Fitting an antibody Fv to a charged helical face of a DUF4157 domain

The site on this target, a DUF4157 domain-containing protein from an Acidobacteriota bacterium, posed a problem of mixed charge. Its helices displayed many arginines alongside glutamates and small hydrophobic patches. A side chain that paired with one charged group could repel the next, and any charge drawn out of water needed a partner in return.

Target sequence: MLPQTEFAIRVAGARVRHGFPWWLRPFLFPGVIALTLGRVIYIAPDAADIDRHIRHELVHVRQMSRLGLLRFLWRYMREYLGNRRRGLDSATAYRRISLEEEAFAAEADESV

Starting Fv: VH: EVQLQQSGAELVKPGASVKLSCTASGFTTTYHFIHWVKQRPEQGLEWIGRILPALGSTRYDPKFQGKATITADTSSNSAYLQVSSLTSEDTAVYYCARLEYYDDTLAYWGQGTSVTVSS VL: DIQMTQTTSSLSASLGDRVTISCRASQDIFDDLNWYQQKPDGTVKLLIYYANNLQSGVPSRFSGSGSGTDYSLTISNLEQEDVATYFCQQDDDEPWTFGGGTKLEIK

A model of the two together, with the target as the first chain:
């Protein structure tokens, strides 16, 4: 993990954990690499390119800090389902969630 | 300080198109949603849509789909709203705003651009 | 579309008064409700986000309350600079929609 990534984690007040806790696993899609709940970032044990994934998830830490976990999850789910109702496939429906679009934009901003 | 500077007032004829600009200072538009809002007297405020310039991703109110086109130019740190096939209903003040949950919702607004469509 | 209703279009009050502006949504918006102030010169400013959170730099005499479909903006100790039109706006579901506005005047 790069030093700038460790610094960004600390500034955000976040924690990184390797592996997903047992109580979370029933809610995960197959192949999920990273997930954020509150200030905790969970990363799959065998994930590559962890700095990029952590940049993405730190956006979700900030989003959850401002919205609260329940509002974040509600907006996330509502937008996903709305995208599915408009006929988007599951991958596109996921990527067109506004909360995810901001996180993907931050992946491209390596200056953070 | 964060500012959004909008282009000047427009007087245009029915059937024409107009392109309004919104230039940011104090931040980079690339990684932030930029929104456009229409205000008519009596009709209040209407959200038109938004763009995330880094991804080129746009969303529109269905009422404005095909009527409005939102674009951005990251090299000039600007976003644009084009309104086509102008009618008297398009006479309004158009605002750009930064609407992002990182920095609170619609926390920064441009000064507005008045568009008058005269028959 | 979620419709936002501000039944009072105009309101008149005295300096120092406590005023309350109401906003109703056509369905539950789960506290995804923002309040904006538009000054007579057209300047627009965010006051309250997520129903009851005060935006940075906004005087503490502004407060938001409500839940479900019914929301309110309260201005305690009204000042001359508070002459403006106040809009509620939901950001729960696209398209995002605004109330019709409430114009506040000092008598």
């Amino acid at each position: 993990m790069l030093p700038q990534t460790e610094f960004a984690i600390r500034v955000a007040g976040a924690r990184v954990r390797h592996g997903f806790p047992w109580w979370l696993r029933p809610f995960l899609f197959p192949g999920v690499i990273a997930l954020t709940l509150g200030r905790v970032i969970y990363i799959a044990p065998d994930a590559a390119d962890i700095d990029r994934h952590i940049r993405h998830e730190l956006v979700h830490v900030r989003q959850m800090s401002r919205l609260g976990l329940l509002r974040f999850l509600w907006r996330y789910m509502r937008e996903y389902l709305g995208n599915r109702r408009r006929g988007l496939d599951s991958a596109t429906a996921y990527r067109r969630i506004s909360l995810e679009e901001e996180a993907f934009a931050a992946e491209a901003d390596e200056s953070v | 300080e964060v500012q959004l500077q909008q282009s000047g007032a427009e007087l245009v004829k029915p059937g024409a198109s107009v392109k309004l600009s919104c230039t940011a200072s104090g931040f980079t538009t690339t990684y932030h949603f930029i929104h456009w809002v229409k205000q008519r007297p009596e009709q209040g405020l209407e959200w038109i849509g938004r763009i995330l310039p880094a991804l080129g991703s746009t969303r529109y109110d269905p009422k404005f789909q095909g009527k409005a086109t939102i674009t951005a130019d990251t090299s000039s740190n600007s976003a644009y709203l084009q309104v086509s096939s102008l009618t008297s209903e398009d006479t309004a003040v158009y605002y750009c705003a930064r609407l992002e949950y990182y920095d609170d919702t619609l926390a920064y607004w441009g000064q507005g651009t008045s568009v008058t469509v005269s028959s | 579309d979620i419709q936002m209703t501000q039944t009072t279009s105009s309101l008149s009050a005295s300096l120092g008064d406590r005023v309350t502006i109401s906003c109703r949504a056509s369905q539950d918006i789960f506290d995804d409700l923002n309040w904006y102030q538009q000054k007579p010169d057209g300047t627009v400013k965010l006051l309250i986000y997520y129903a009851n959170n005060l935006q940075s730099g906004v005087p503490s005499r502004f407060s938001g309350s409500g839940s479900g479909t019914d929301y309110s903006l309260t201005i305690s100790n009204l000042e001359q600079e508070d002459v403006a039109t106040y809009f509620c706006q939901q950001d729960d579901d696209e398209p995002w929609t605004f109330g019709g506005g409430t114009k506040l005047e000092i008598k």

All structures and changes in binding came from computation, and none was measured at the bench. Numbering is sequential along each chain. Binder residues are marked VH or VL, and unmarked residues belong to the target. Each trial was compared with the reference, the best design up to that point.

In the first trial, the predicted effect of VH p.Arg50Tyr + VL p.Phe30Asp + p.Glu94Ile on binding was strongly unfavorable. VH Arg50 had formed a salt bridge with Glu101 and a hydrogen bond with Ser98, VL Phe30 had rested against Trp74, and VL Glu94 had sat near the like-charged Glu79. The variant could not be placed reliably. Losing an ion pair and an aromatic contact may have outweighed any relief of repulsion.

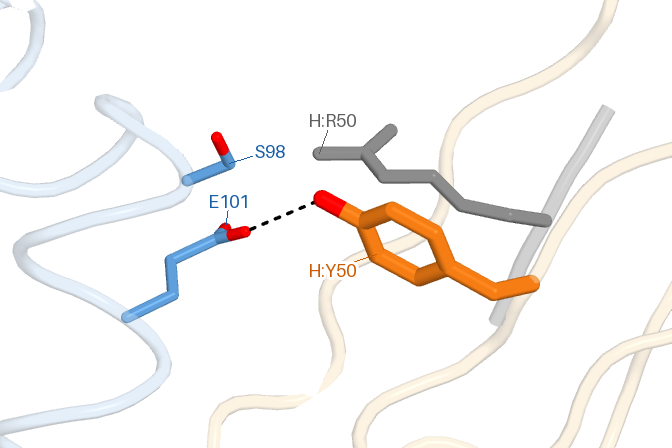
VH p.Arg50Tyr beside Ser98 and Glu101, with the old side chain gray, the new one orange and target residues blue. Dashes in these pictures mark polar contacts in a single prediction; only those that persist from model to model count as bonds in the text.

Within the binder, VH p.Arg50Met + p.Leu52His + VL p.Asp93Arg sharply decreased predicted affinity, and the binding geometry was again uncertain. The edits removed the charge facing Glu101, put a polar ring where VH Leu52 had touched Glu101 and Ala105, and turned an acidic partner of Arg78 into a like charge. Any of these could have contributed.

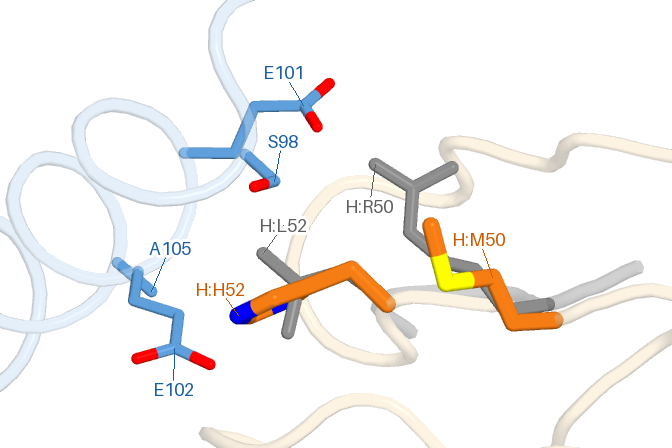
VH p.Arg50Met + p.Leu52His with Ser98, Glu101, Glu102 and Ala105.

With VH p.Phe33His present, the modelled hold on the target tightened. Histidine kept the phenylalanine's packing against Ser98 and Glu102 and added hydrogen bonds to Glu101 and Glu102. A ring with polar nitrogens apparently suited these carboxylates better, even though VH Arg50 lost its bonds to Ser98 and Glu101 and VH Arg59 its salt bridge with Glu79. This design became the reference.

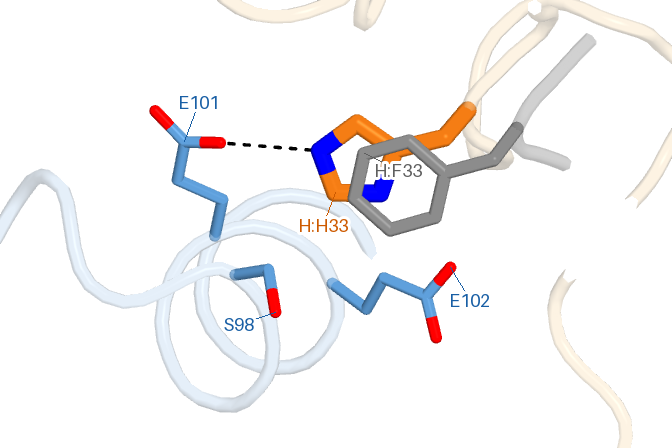
VH p.Phe33His with Ser98, Glu101 and Glu102.

For VH p.Tyr101Glu, the computed effect on binding was unfavorable. The tyrosine had lain against Leu67 and made a backbone hydrogen bond to Arg66, whereas the glutamate only grazed Arg66. Neighboring loop residues found new contacts with Arg62 and Arg66, but the added acid formed no salt bridge to offset what was lost.

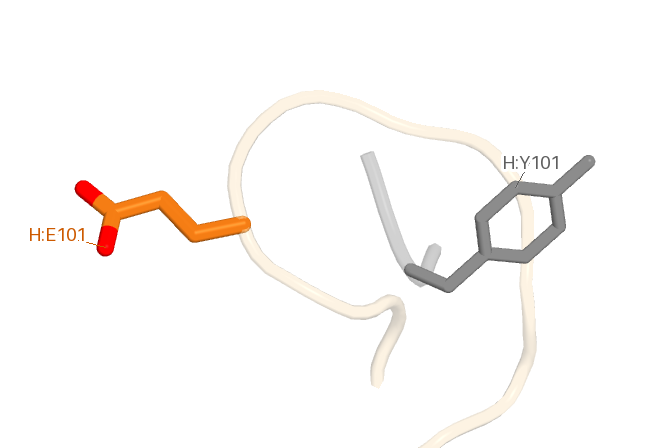
VH p.Tyr101Glu, with the old binder overlaid on the new pose and no target residue near enough to draw.

The edit VH p.Tyr102Val also lowered predicted affinity. Tyrosine had spread across Gln63, Arg66, Leu67 and Leu99, while valine reached only Arg62. The short, branched side chain was probably unable to cover the same surface.

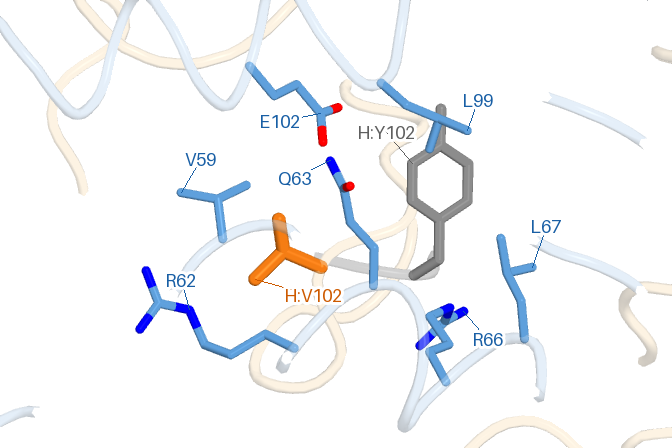
VH p.Tyr102Val among Val59, Arg62, Gln63, Arg66, Leu67, Leu99 and Glu102.

Once VH p.Leu55His + p.Thr58Ser + p.Tyr101Asp + p.Tyr102Arg was introduced, the predicted hold loosened greatly, and no dependable pose emerged. In the reference, VH Leu55 had touched Glu101 and the backbone of VH Thr58 had bonded to Arg96. The set also removed both CDR-H3 tyrosines and put a positive charge where one had lain against Arg66, a plausible but untested source of the loss.

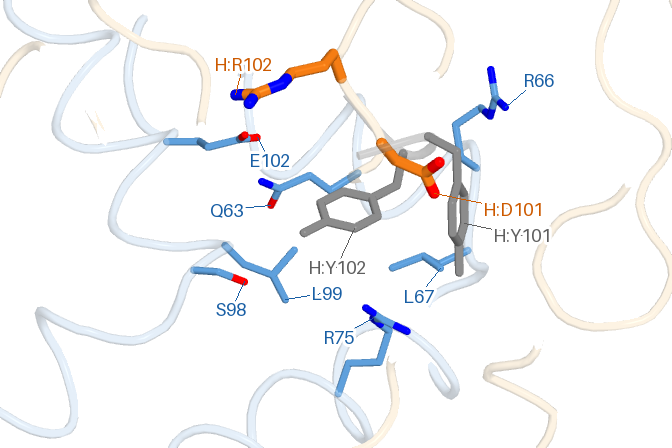
VH p.Tyr101Asp + p.Tyr102Arg, overlaid on the earlier pose, with Gln63, Arg66, Leu67, Leu99 and Glu102.

The effect of VH p.Tyr31Phe + p.Ser57Tyr + p.Tyr101Asp on binding was predicted to be favorable. VH Phe31 kept the contacts with Ala105, Ala108 and Asp109, so the hydroxyl seemed dispensable. VH Tyr57 traded a hydrogen bond to Glu101 for packing against Arg96 and Glu101, whose long side chains offer a ring some nonpolar surface. VH Asp101 retained the backbone bond to Arg66, which glutamate had lost, but lay near the like-charged Glu102. Leu67 now met VL Tyr50 instead. No single edit could be credited, and all three passed into the new reference.

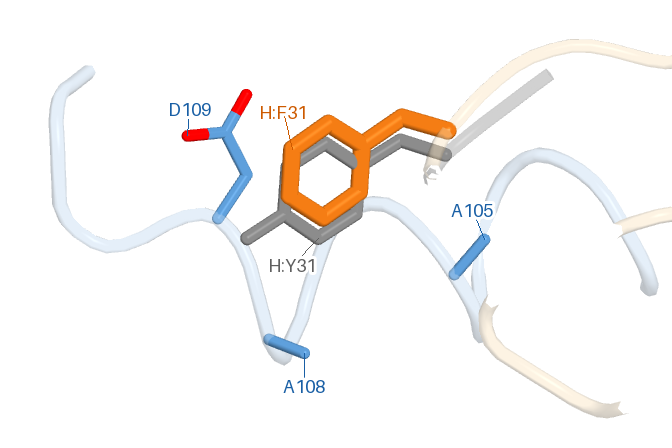
VH p.Tyr31Phe with Ala105, Ala108 and Asp109.

In the Fv, VH p.Phe31Leu + p.Arg50Lys + p.Tyr57Met + VL p.Asp31Leu decreased computed affinity. VH Leu31 kept Ala105 but no longer reached Ala108 or Asp109, and VL Leu31 gave up the aspartate's salt bridge with Arg71. VH Met57 preserved the tyrosine's contacts, and VH Lys50 bonded to Ser98, which the arginine had only brushed. The losses at position 31 of each chain were thus the likelier causes.

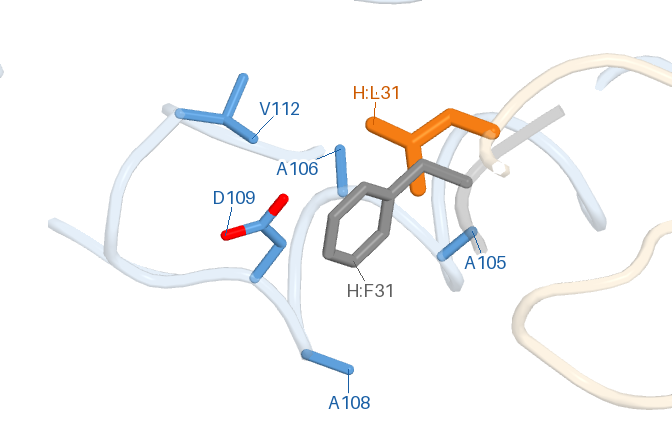
VH p.Phe31Leu with Ala105, Ala106, Ala108, Asp109 and Val112.

With VH p.Phe31His + p.Tyr57Arg + p.Arg59Trp + VL p.Asp31Trp in place, the expected hold weakened severely. No trustworthy arrangement was found, so only the old contacts offered clues. The set altered the ring on the alanine patch, put a positive charge beside Arg96, and removed the side chains that had bonded to Asn83 and Arg71.

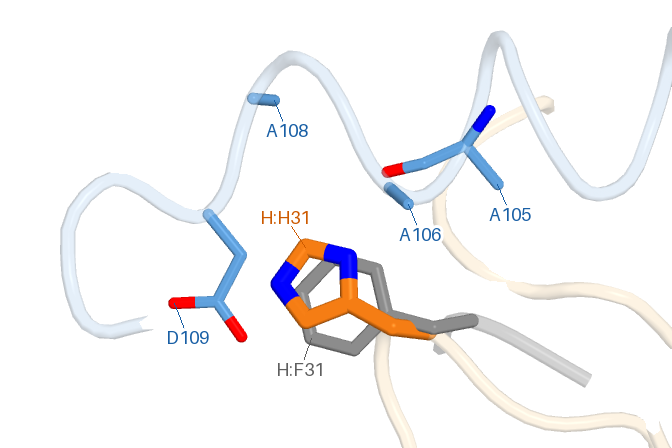
VH p.Phe31His with Ala105, Ala106, Ala108 and Asp109.

For VH p.Glu100Asp + p.Tyr102Lys + p.Asp104Gln + VL p.Tyr50Glu, the predicted effect was markedly unfavorable. The binder shifted, and VH Lys102 merely skimmed Arg66, Leu67 and Arg71, where tyrosine had covered Val59, Arg62, Gln63 and Glu102. VH Asp100 lost a faint contact with Arg66, and VH Gln104 moved onto Leu67 and Arg75. VL Glu50 gave up Leu67 but paired with Arg71, and VH Asp101 paired with Arg66. These new salt bridges apparently could not make up for the lost aromatic packing.

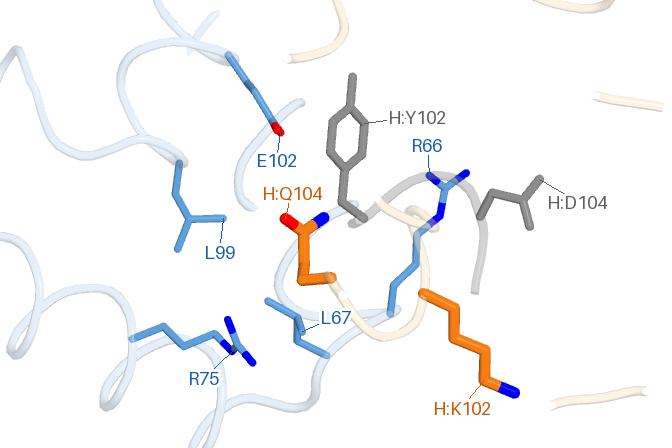
VH p.Tyr102Lys + p.Asp104Gln, with the old binder overlaid on the new pose, near Arg66, Leu67, Arg75, Leu99 and Glu102.

The combination VH p.Phe31His + p.Leu55Tyr + VL p.Gln27Asp reduced modelled affinity. Like leucine before it, VH His31 held only Ala105, suggesting that the patch preferred a larger ring. VH Tyr55 stayed on Phe104 and bonded to its backbone, but lost the leucine's contacts with Glu101 and Ala105. VL position 27 had no stable contact in either form. Elsewhere, VH Asp101 gained a salt bridge with Arg75 while VH Asp103 lost one with Arg62.

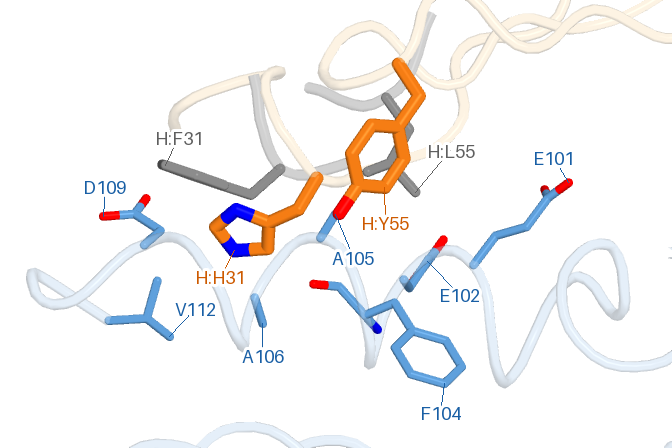
VH p.Phe31His + p.Leu55Tyr with Glu101, Glu102, Phe104, Ala105 and Asp109.

When VH p.Leu52Tyr was present, the predicted hold loosened drastically. Leucine had fitted against Glu101 and Ala105, and this lone edit left the complex without a credible pose. The space may have been too tight for a rigid ring, which would also fit the earlier loss with the set containing VH His52.

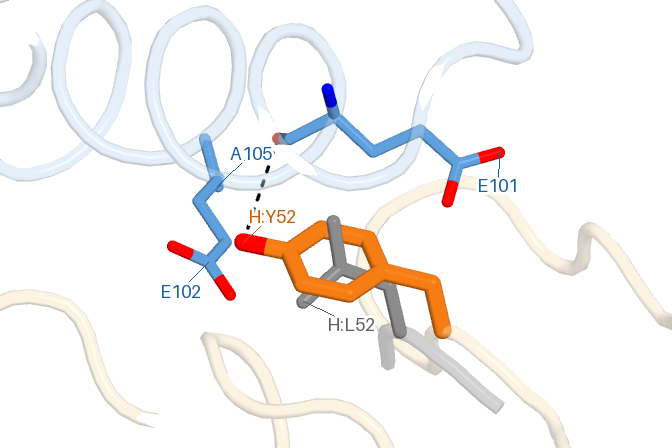
VH p.Leu52Tyr with Glu101, Glu102 and Ala105.

The computed effect of VH p.His32Arg + p.Leu99Asp + p.Asp103Thr + VL p.Asp92Glu on binding was favorable. VH positions 32 and 99 had previously made no lasting contact. Now VH Arg32 formed a salt bridge with Glu102, despite nearby Arg62, while VH Asp99 brought a like charge close to Glu102. VH Thr103 exchanged a salt bridge with Arg62 for packing on Gln63, Arg66 and Leu67 and hydrogen bonds to Arg66 and Arg75, and VH Asp101 took over the pairing with Arg62. The longer VL Glu92 kept its salt bridge with Arg78 and added hydrogen bonds to Trp74 and, through the backbone, Arg78. This wider network probably outweighed the repulsions, although the individual contributions were unresolved. The whole set was carried forward.

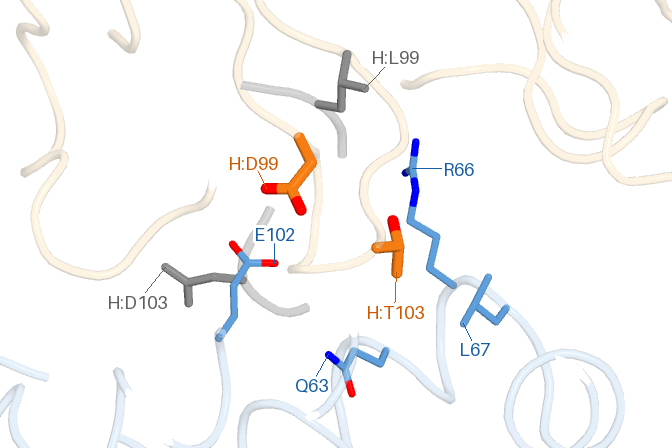
VH p.Leu99Asp + p.Asp103Thr, with the old binder overlaid on the new pose, near Gln63, Arg66, Leu67 and Glu102.

Within that reference, VH p.Thr58Asp + p.Asp101Gln + p.Tyr102Gln + VL p.Phe30Tyr greatly decreased predicted affinity. VH Asp58 added a salt bridge with Arg96, but neutral VH Gln101 replaced the ion pairs to Arg62 and Arg66 with a backbone bond to Arg62. VH Gln102 scarcely reached Arg62, abandoning the tyrosine's broad footprint, and VL Tyr30 moved from Trp74 to Arg71. VH Arg32 also lost its pairing with Glu102, suggesting that the disturbance spread beyond the edited residues.

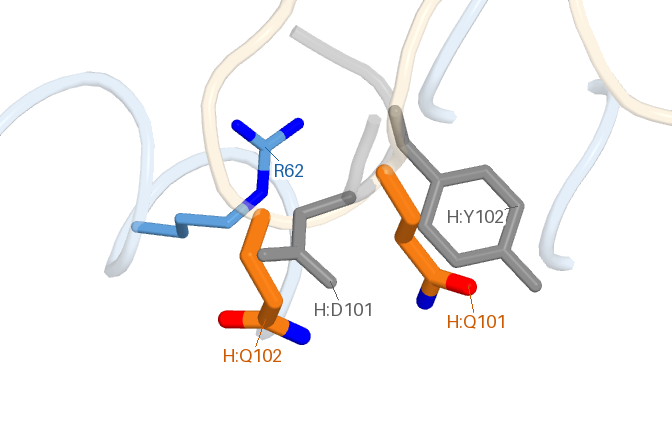
VH p.Asp101Gln + p.Tyr102Gln, with the old binder overlaid on the new pose, near Arg62.

With VH p.Thr29Ile present, the modelled hold stayed about the same. Neither side chain engaged the target consistently, so the added hydrophobic bulk presumably had nothing to meet. The reference was retained.

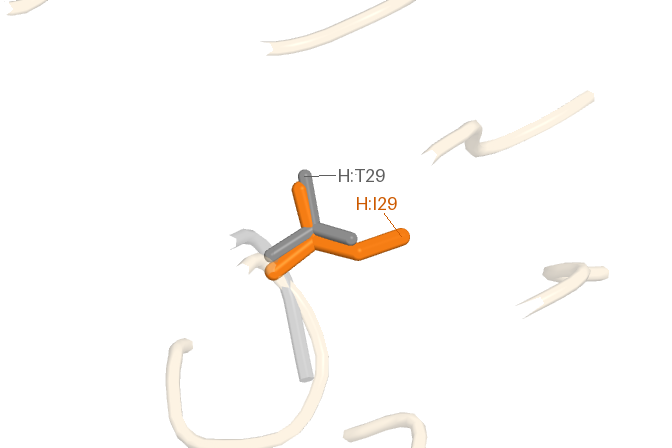
VH p.Thr29Ile, with no target residue near enough to draw.

The best design therefore carried VH p.Tyr31Phe + p.His32Arg + p.Phe33His + p.Ser57Tyr + p.Leu99Asp + p.Tyr101Asp + p.Asp103Thr + VL p.Asp92Glu. It was predicted to bind far better than the starting Fv, and its interface was modelled with confidence.

Final Fv: VH: EVQLQQSGAELVKPGASVKLSCTASGFTTTFRHIHWVKQRPEQGLEWIGRILPALGYTRYDPKFQGKATITADTSSNSAYLQVSSLTSEDTAVYYCARDEDYTDTLAYWGQGTSVTVSS VL: DIQMTQTTSSLSASLGDRVTISCRASQDIFDDLNWYQQKPDGTVKLLIYYANNLQSGVPSRFSGSGSGTDYSLTISNLEQEDVATYFCQQDEDEPWTFGGGTKLEIK

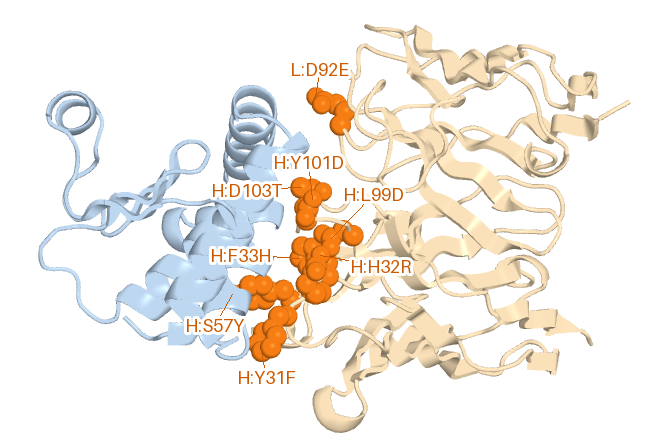
The whole final complex, with the target pale blue, the binder pale orange and side chains that differ from the start as orange spheres.

For this target, the predictions favored charges matched locally and framed by well-fitted packing. Single edits gave the clearest evidence, supporting a hydrogen-bonding histidine at VH 33 against Glu101 and Glu102, a compact leucine at VH 52 beside Ala105, and a broad tyrosine at VH 102 near Gln63. Combined edits and modelled contacts pointed more tentatively to phenylalanine at VH 31 over the alanines, tyrosine at VH 57, threonine at VH 103, and aromatic rings at VL 30 and VL 50 against Trp74 and Leu67. In the best model, arginines at VH 32 and VH 50 met the target's glutamates, while VH Asp101 met Arg62 and Arg66, VL Asp32 and VL Asp91 met Arg75, and VL Glu92 met Arg78. The predictions argued against a ring at VH 52, smaller side chains at VH 31, replacing VH Tyr102, and adding acids at the expense of packing merely because the target was rich in arginine.